The residue that gives this site its character is an aspartate, set in a short target loop with a second aspartate two positions further on. The target is a bacterial DUF2442 domain-containing protein, and the binder is a 67-residue minibinder. Everything here is computed: no structure was solved and no binding was measured.

Target sequence: MYLAIKDVKPLEDYTLLLKFENNEERIFDVKPYLEIGKFKELKDKNLFESVRVSFDSIEWANQLDLDPELLYEKSYNKSVKRNI

Starting binder sequence: QSEQFRLKQAFINFIKMVKKNGPIEKILKEGAIIHLEMAMSDEVSDELYLAFKNFLRLVRFLYRKMQ

This is the structural model for those sequences.
């Protein structure tokens, strides 16, 4: 089953601090996607920083979003790095 | 555009999977994969991307309501 995102904060170096509904805090790194498709627009710092919680997940001002399953699977624990 | 055509077919097949009422965890995982593939493509129109995004949001909403 998926965990909803209840808070998102843009950090340095194109990373996001995510808080999931179970209170886990995880880091999602956007850098691997910045050269690909619609994600290329996120190189604009103002757009990257527009991220907000939307419909159990996150969305940027250009309407690009990600799904909670991907965010959880590809993120790592804020306190401990782990292989994703 | 062959990638846009392929992803339109993936969307259609995804709708069929939802209609068959299969395991919801598998459905949501497959939906997230298609959604990411559309976001990563240079050939997918904004219209197709937003249509799929909104459909997937509906599927999640319905699943949550049933819990």
């Amino acid at each position: 089953m998926y965990l909803a995102i209840k808070d998102v904060k843009p950090l340095e170096d194109y990373t996001l601090l995510l808080k999931f509904e179970n209170n886990e805090e995880r880091i999602f790194d956007v850098k691997p996607y910045l050269e690909i498709g619609k994600f290329k627009e996120l190189k604009d710092k103002n757009l990257f920083e527009s991220v907000r919680v939307s419909f159990d997940s996150i969305e940027w001002a250009n309407q690009l979003d990600l799904d909670p399953e991907l965010l959880y699977e590809k993120s790592y624990n804020k306190s401990v790095k782990r292989n994703i | 555009q062959s990638e846009q055509f392929r992803l339109k077919q993936a969307f259609i097949n995804f709708i069929k999977m939802v209609k068959k009422n299969g395991p919801i965890e598998k459905i949501l995982k497959e939906g997230a994969i298609i959604h990411l593939e559309m976001a990563m493509s240079d050939e997918v129109s904004d219209e197709l991307y937003l249509a799929f995004k909104n459909f997937l949001r509906l599927v999640r909403f319905l699943y949550r309501k049933m819990q």

The aspartate is the target's Asp65, and its partner is Asp67. Glu59 and Glu69 lie close by, so this side of the site is strongly acidic. Elsewhere the surface changes: Ile36 and Phe39 are greasy, Lys38 and Lys40 are positive, and Met1 and Tyr2 form an edge near the chain's start.

The starting binder meets this surface with two helices. From helix 2, His35 hydrogen-bonds to Asp65 and Asp67, while Leu36, Ala39 and Met40 lie over the greasy patch. From helix 3, Tyr49, Lys53, Arg57, Arg60 and Arg64 reach mostly toward the acidic residues. Each variant below changes one or two binder residues and is compared with the parent, the best design so far.

The first variant carries the mutation K53N, in helix 3, and is predicted to impair binding. In the parent, the binder's Lys53 forms a salt bridge with the target's Glu59, hydrogen-bonds to the backbone of Gln63 and lies against Asp65. Asn53 keeps only a hydrogen bond to Asp65. The likely reason is charge: asparagine is shorter and neutral, so it cannot replace the salt bridge. The parent stays as it was.

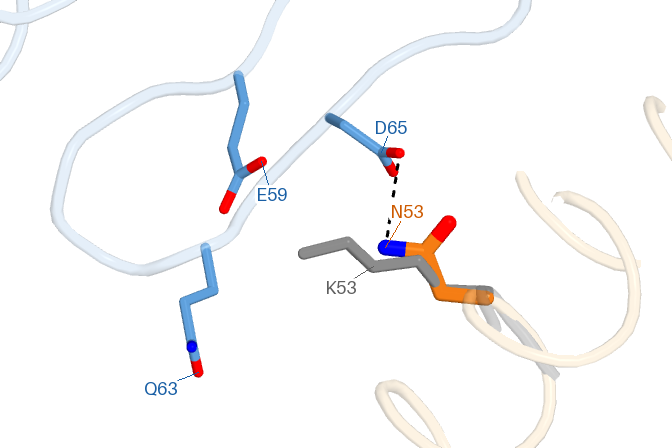
Close-up of K53N, with the old side chain in gray, the new one in orange and the target's Glu59, Gln63 and Asp65 in blue. The close-ups each come from a single predicted structure, whose polar contacts are dashed; some don't hold up in repeat predictions, and the text doesn't count them.

Next comes Y63W, further along helix 3, and it is predicted to be neutral. The parent's Tyr63 has no lasting contact with the target. Trp63 does find one, resting against Met1 and Tyr2, yet the prediction gives no credit for it. One aromatic residue has replaced another, which may be why so little changes. The parent is kept.

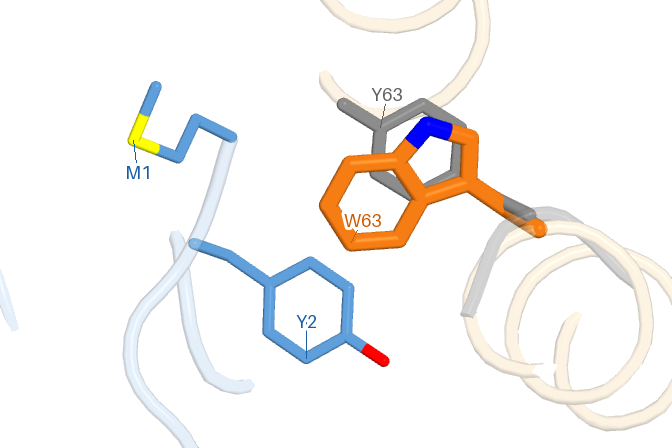
Close-up of Y63W beside the target's Met1 and Tyr2.

A39L sits in the middle of helix 2, and the variant is expected to be a weaker binder. The binder's Ala39 touches the target's Phe39 and shares a backbone-to-backbone hydrogen bond with Lys38. Leu39 keeps both contacts, but the neighboring Leu36 loses its hold on Phe39. Leucine is much bulkier than alanine, so crowding is a plausible cause. This mutation is not carried forward.

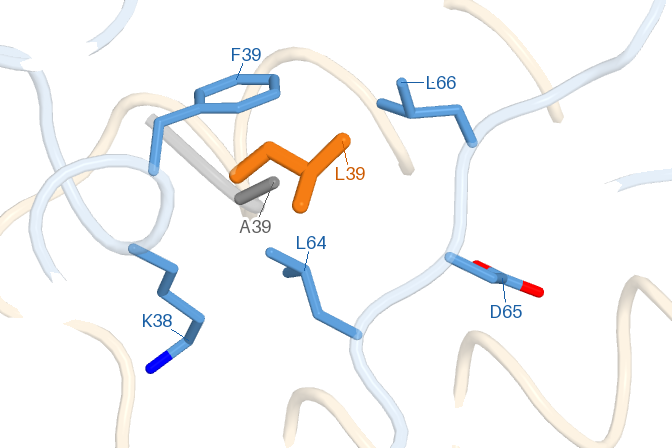
Close-up of A39L, showing the target's Lys38, Phe39, Leu64, Asp65 and Leu66.

The A32M variant, changed nearer the start of helix 2, comes out ahead in the prediction. Ala32 in the parent touches only the target's Asp67. Met32 covers Asp67 and also reaches Glu69 and Leu70. Its longer, greasy side chain probably gains by covering more surface, Leu70 in particular. A32M is carried forward, and the design containing it becomes the new parent.

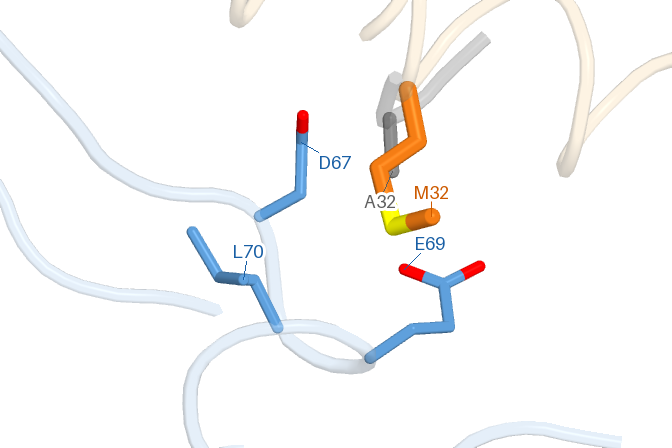
Close-up of A32M against the target's Asp67, Glu69 and Leu70.

With R60Q, in helix 3, the prediction turns out behind the parent. The binder's Arg60 forms salt bridges with Asp67 and Glu69 and lies along Tyr2, Asp67 and Pro68. Gln60 retains only the contact with Tyr2. Nearby, Arg57 trades its salt bridge with Glu59 for one with Asp67 and gives up a hydrogen bond to Ser54. Loss of positive charge beside acidic residues is the simplest explanation. Arg60 stays in the parent.

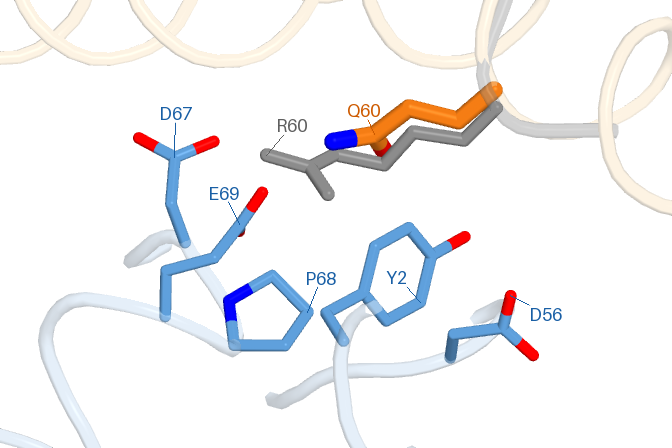
Close-up of R60Q, with the target's Tyr2, Asp56, Asp67, Pro68 and Glu69.

H35M/D46S changes one residue in each helix, and the pair is predicted to be strongly deleterious. The parent's His35 hydrogen-bonds to the target's Asp65 and Asp67; Met35 can only rest against Asp67. At the other position, Asp46 forms a salt bridge with Lys38, and Ser46 makes no lasting contact. Both changes remove polar or charged partners, which probably hurts, but the pair does not show how the loss divides. Neither mutation is kept.

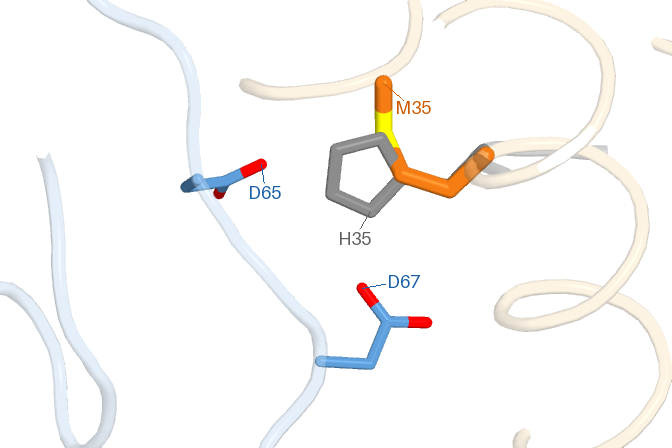
Close-up of H35M, with the target's Asp65 and Asp67.

L36V/K53E also touches both helices, and it is expected to be a much weaker binder. Leu36 sits on the target's Phe39, whereas the shorter Val36 only grazes Asp67 and Leu70. Glu53 takes the place of a lysine that pairs with Glu59, putting a negative charge close to both Glu59 and Asp65. Repulsion there is a likely contributor, in keeping with the weaker prediction for K53N alone. The share due to L36V remains unknown, and the parent is unchanged.

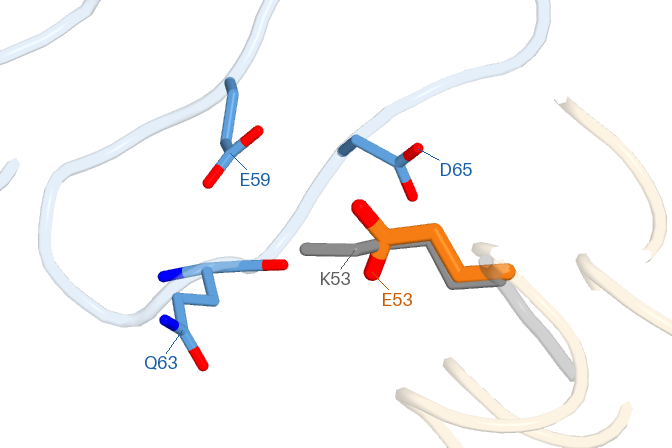
Close-up of K53E near the target's Glu59, Gln63 and Asp65.

H35Q returns to the histidine in helix 2, this time on its own, and is predicted to be neutral. Gln35 keeps the hydrogen bond to the target's Asp65 but loses the one to Asp67. Around it, the binder's Lys29 gains salt bridges with Glu69 and Glu73, while Arg60 lets go of Glu69. Glutamine is polar too, which may be enough to hold the balance. The parent keeps its histidine.

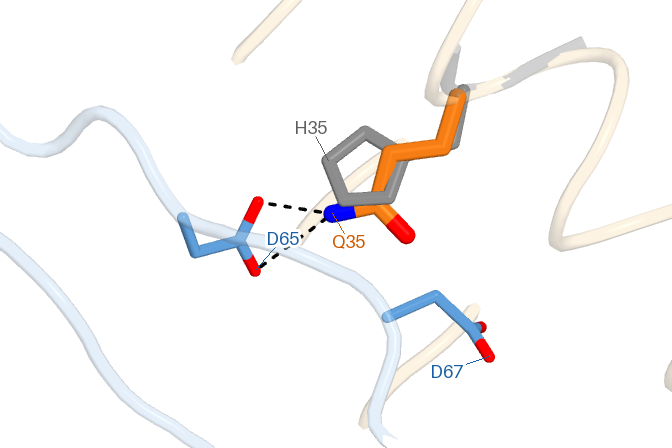
Close-up of H35Q, with the target's Asp65 and Asp67.

M38N/R64D pairs a helix 2 change with one in helix 3, and the variant falls far behind in the prediction. Residue 38 has no lasting contact with the target either before or after. Arg64 does a great deal in the parent: it hydrogen-bonds to Tyr2, lies against it, and forms salt bridges with Glu21 and Asp56. Asp64 merely brushes Tyr2. Reversing the charge beside two acidic residues probably accounts for some of the damage, though M38N could add to it without touching the target. Both mutations are dropped.

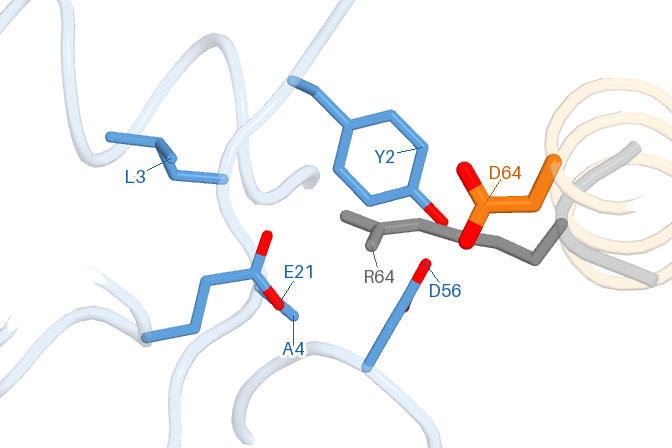
Close-up of R64D, with the target's Tyr2, Leu3, Ala4, Glu21 and Asp56.

D42N, in the loop between the helices, is predicted to be neutral. Asp42 forms a salt bridge with the target's Lys40. Asn42 is about the same size but uncharged, and it stays only loosely near Gly37 and Lys40. The model evidently gives this salt bridge little weight, perhaps because one charge pair at this spot adds little overall. Asp42 remains in the parent.

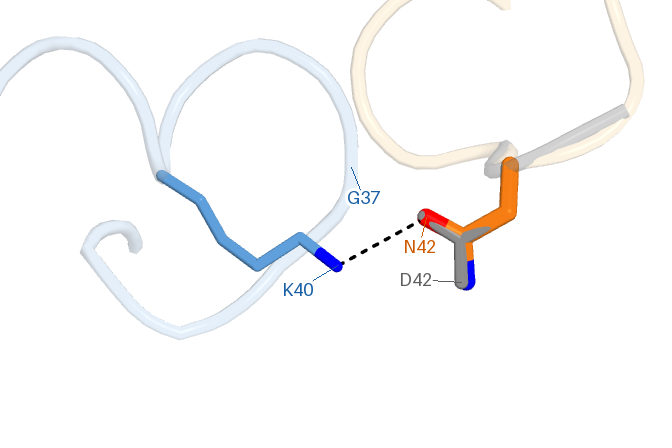
Close-up of D42N beside the target's Gly37 and Lys40.

L50M, in helix 3, likewise makes no real difference to predicted binding. Leu50 rests against the target's Gln63, and so does Met50. The two side chains are similar in size and both are greasy, so an even result is unsurprising. The parent keeps leucine.

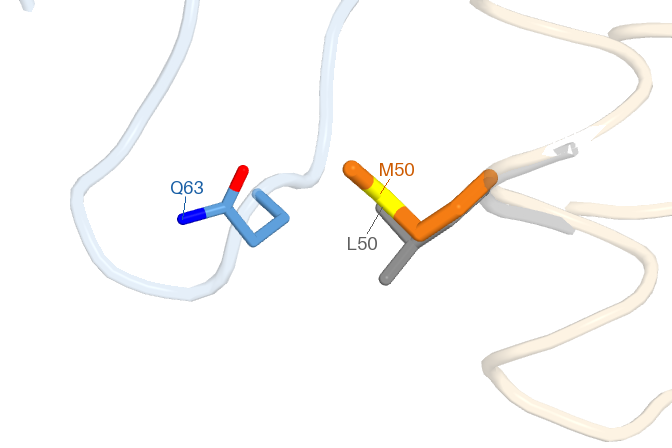
Close-up of L50M against the target's Gln63.

E25P lies at the beginning of helix 2, and it is predicted to impair binding severely. The side chain of Glu25 hydrogen-bonds to the backbone of the target's Met1. Proline has no polar side-chain group to do the same. That one bond seems too small to explain the whole drop, and the model does not settle on a reliable placement for the variant, so its new contacts cannot be read. Glu25 stays.

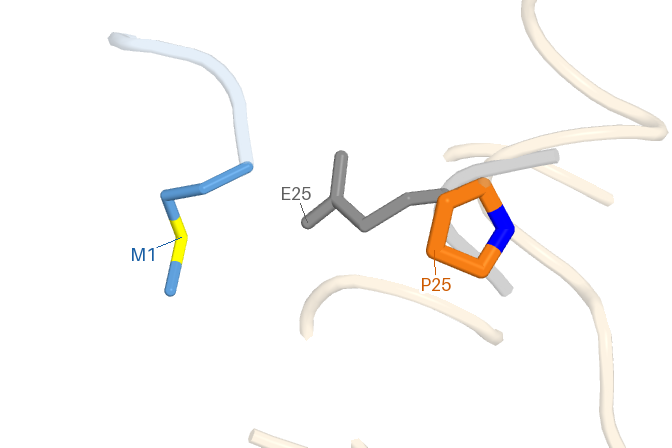
Close-up of E25P, with the target's Met1.

In L50Y, the helix 3 leucine becomes a tyrosine, and the result is expected to be a far weaker binder. Tyr50 still lies on the target's Gln63 and even adds a hydrogen bond to the backbone of Asn62. Meanwhile its neighbor Tyr49 loses a hydrogen bond to the backbone of Asp65. The larger aromatic ring may crowd a place that accepts leucine or methionine. The parent does not change.

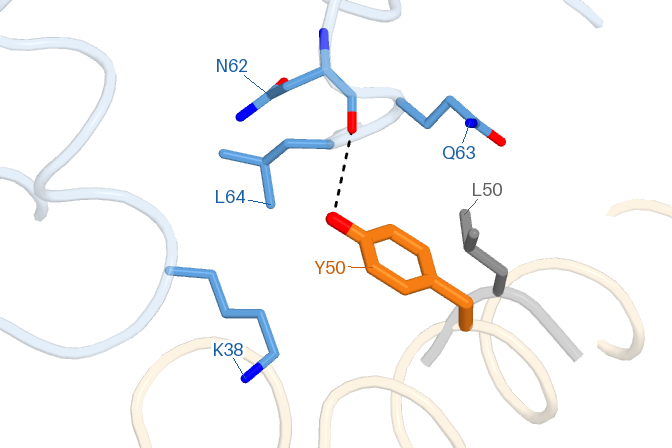
Close-up of L50Y, with the target's Lys38, Asn62, Gln63 and Leu64.

M40E, toward the end of helix 2, is predicted to improve binding. Met40 rests against the target's Ile36, and Glu40 does the same, with no new salt bridge. Elsewhere, the binder's Phe61 settles against Phe55. Nothing in these contacts clearly explains why a charged residue does better here. M40E joins A32M in the new parent.

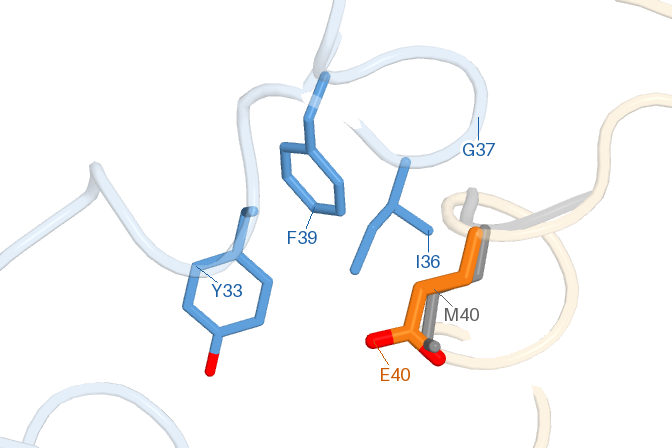
Close-up of M40E, with the target's Tyr33, Ile36, Gly37 and Phe39.

I24T/D46N combines a loop change just before helix 2 with one in helix 3, and the variant is predicted to be beneficial. Neither Ile24 nor Thr24 has a lasting contact with the target. Asp46 gives up its salt bridge with Lys38, leaving Asn46 only loosely nearby. Glu25 regains its hydrogen bond to the backbone of Met1, which may help, but the contacts do not account for the gain or divide it between the mutations. Both are carried forward into the new parent.

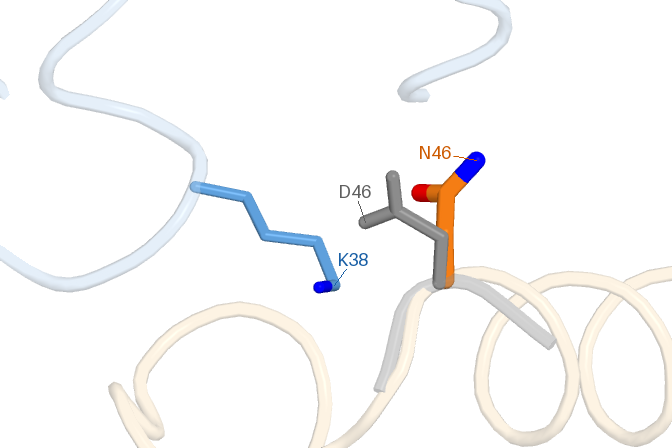
Close-up of D46N beside the target's Lys38.

K29R, in the first half of helix 2, is predicted to be neutral. Lys29 forms salt bridges with the target's Glu69 and Glu73 and lies against Glu69. Arg29 keeps both salt bridges but not the close packing. Since both side chains are positive, it makes sense that one can stand in for the other. Lysine stays in the parent.

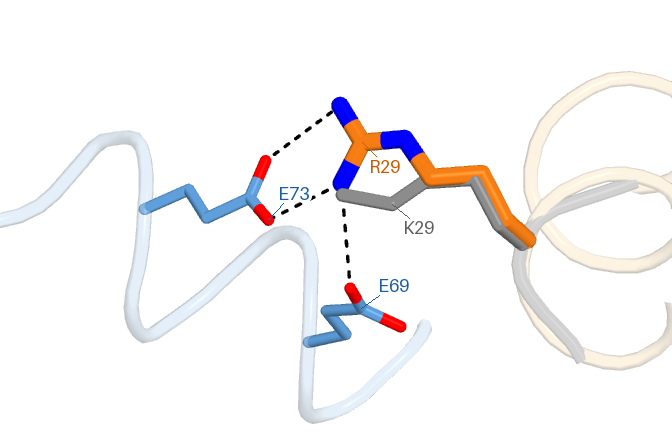
Close-up of K29R, with the target's Glu69 and Glu73.

E40M/Y49D undoes the earlier change at position 40 and adds a new one in helix 3; it is predicted to be strongly deleterious. Met40 still touches Ile36 but no longer Phe39. Tyr49 lies on the target's Lys38 and Leu64 and hydrogen-bonds to both the side chain and the backbone of Asp65, and Asp49 keeps none of this. A small acidic residue is a poor substitute beside Asp65, probably because of its charge and size. Returning to methionine may also cost something, so the split is uncertain. The parent stands.

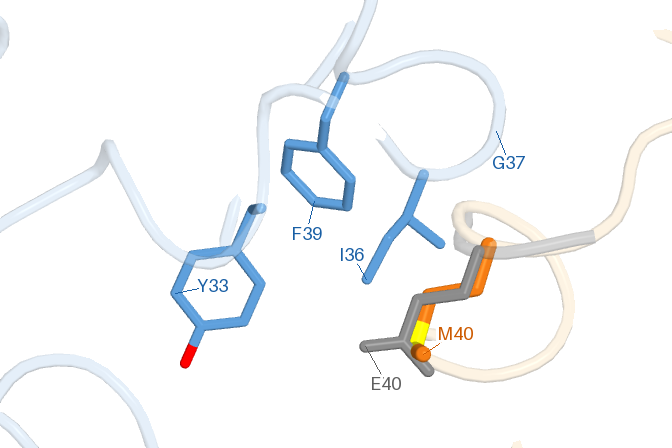
Close-up of E40M, with the target's Tyr33, Ile36, Gly37 and Phe39.

The best design overall is therefore the one that carries A32M, M40E, I24T and D46N. It is predicted to bind far more strongly than the starting binder.

Best binder sequence: QSEQFRLKQAFINFIKMVKKNGPTEKILKEGMIIHLEMAESDEVSNELYLAFKNFLRLVRFLYRKMQ

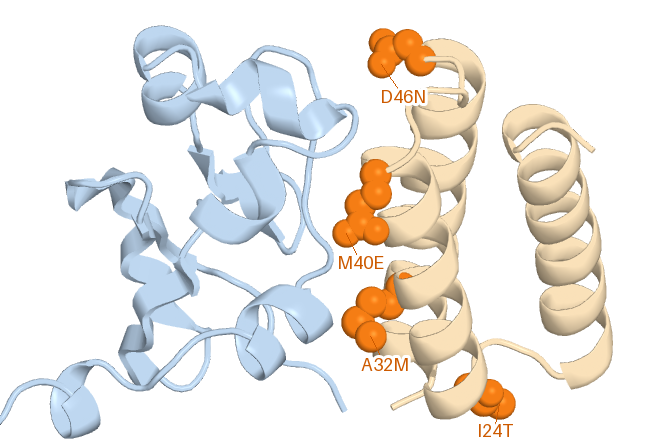
The whole complex, with the target in pale blue, the binder in pale orange and the side chains that differ from the start as orange spheres.

What does this target want from a binder? Above all, the predictions favor positive side chains facing its acidic residues. Lysine suits position 53 and arginine suits position 60, since neutral replacements at either are predicted to be weaker. Position 29 accepts lysine or arginine. Arginine at 64 also looks valuable, though its only replacement came with a second mutation. Arg57 bridges Glu59 and Asp65 but was never varied, so its importance is untested. Negative charge at 53 or 64 is best avoided, with the caution that both cases come from double variants.

Around Asp65, polar contacts appear to matter. Histidine and glutamine are predicted to do equally well at position 35, while methionine appears only in a poor pair. Tyrosine at 49 makes several contacts that aspartate cannot, although that comparison is also a double.

The greasy parts of the site call for careful sizing. Methionine is favored over alanine at 32, but alanine over leucine at 39. Leucine or methionine fits position 50, and tyrosine does not. Leucine at 36 touches Phe39, but the case against valine there is not isolated.

At the edges, glutamate is preferred to proline at 25 and to methionine at 40, while tyrosine and tryptophan are equivalent at 63. The salt bridge from position 42 to Lys40 appears dispensable. So may the one from position 46 to Lys38, since asparagine there belongs to a favorable pair, though serine belongs to a poor one.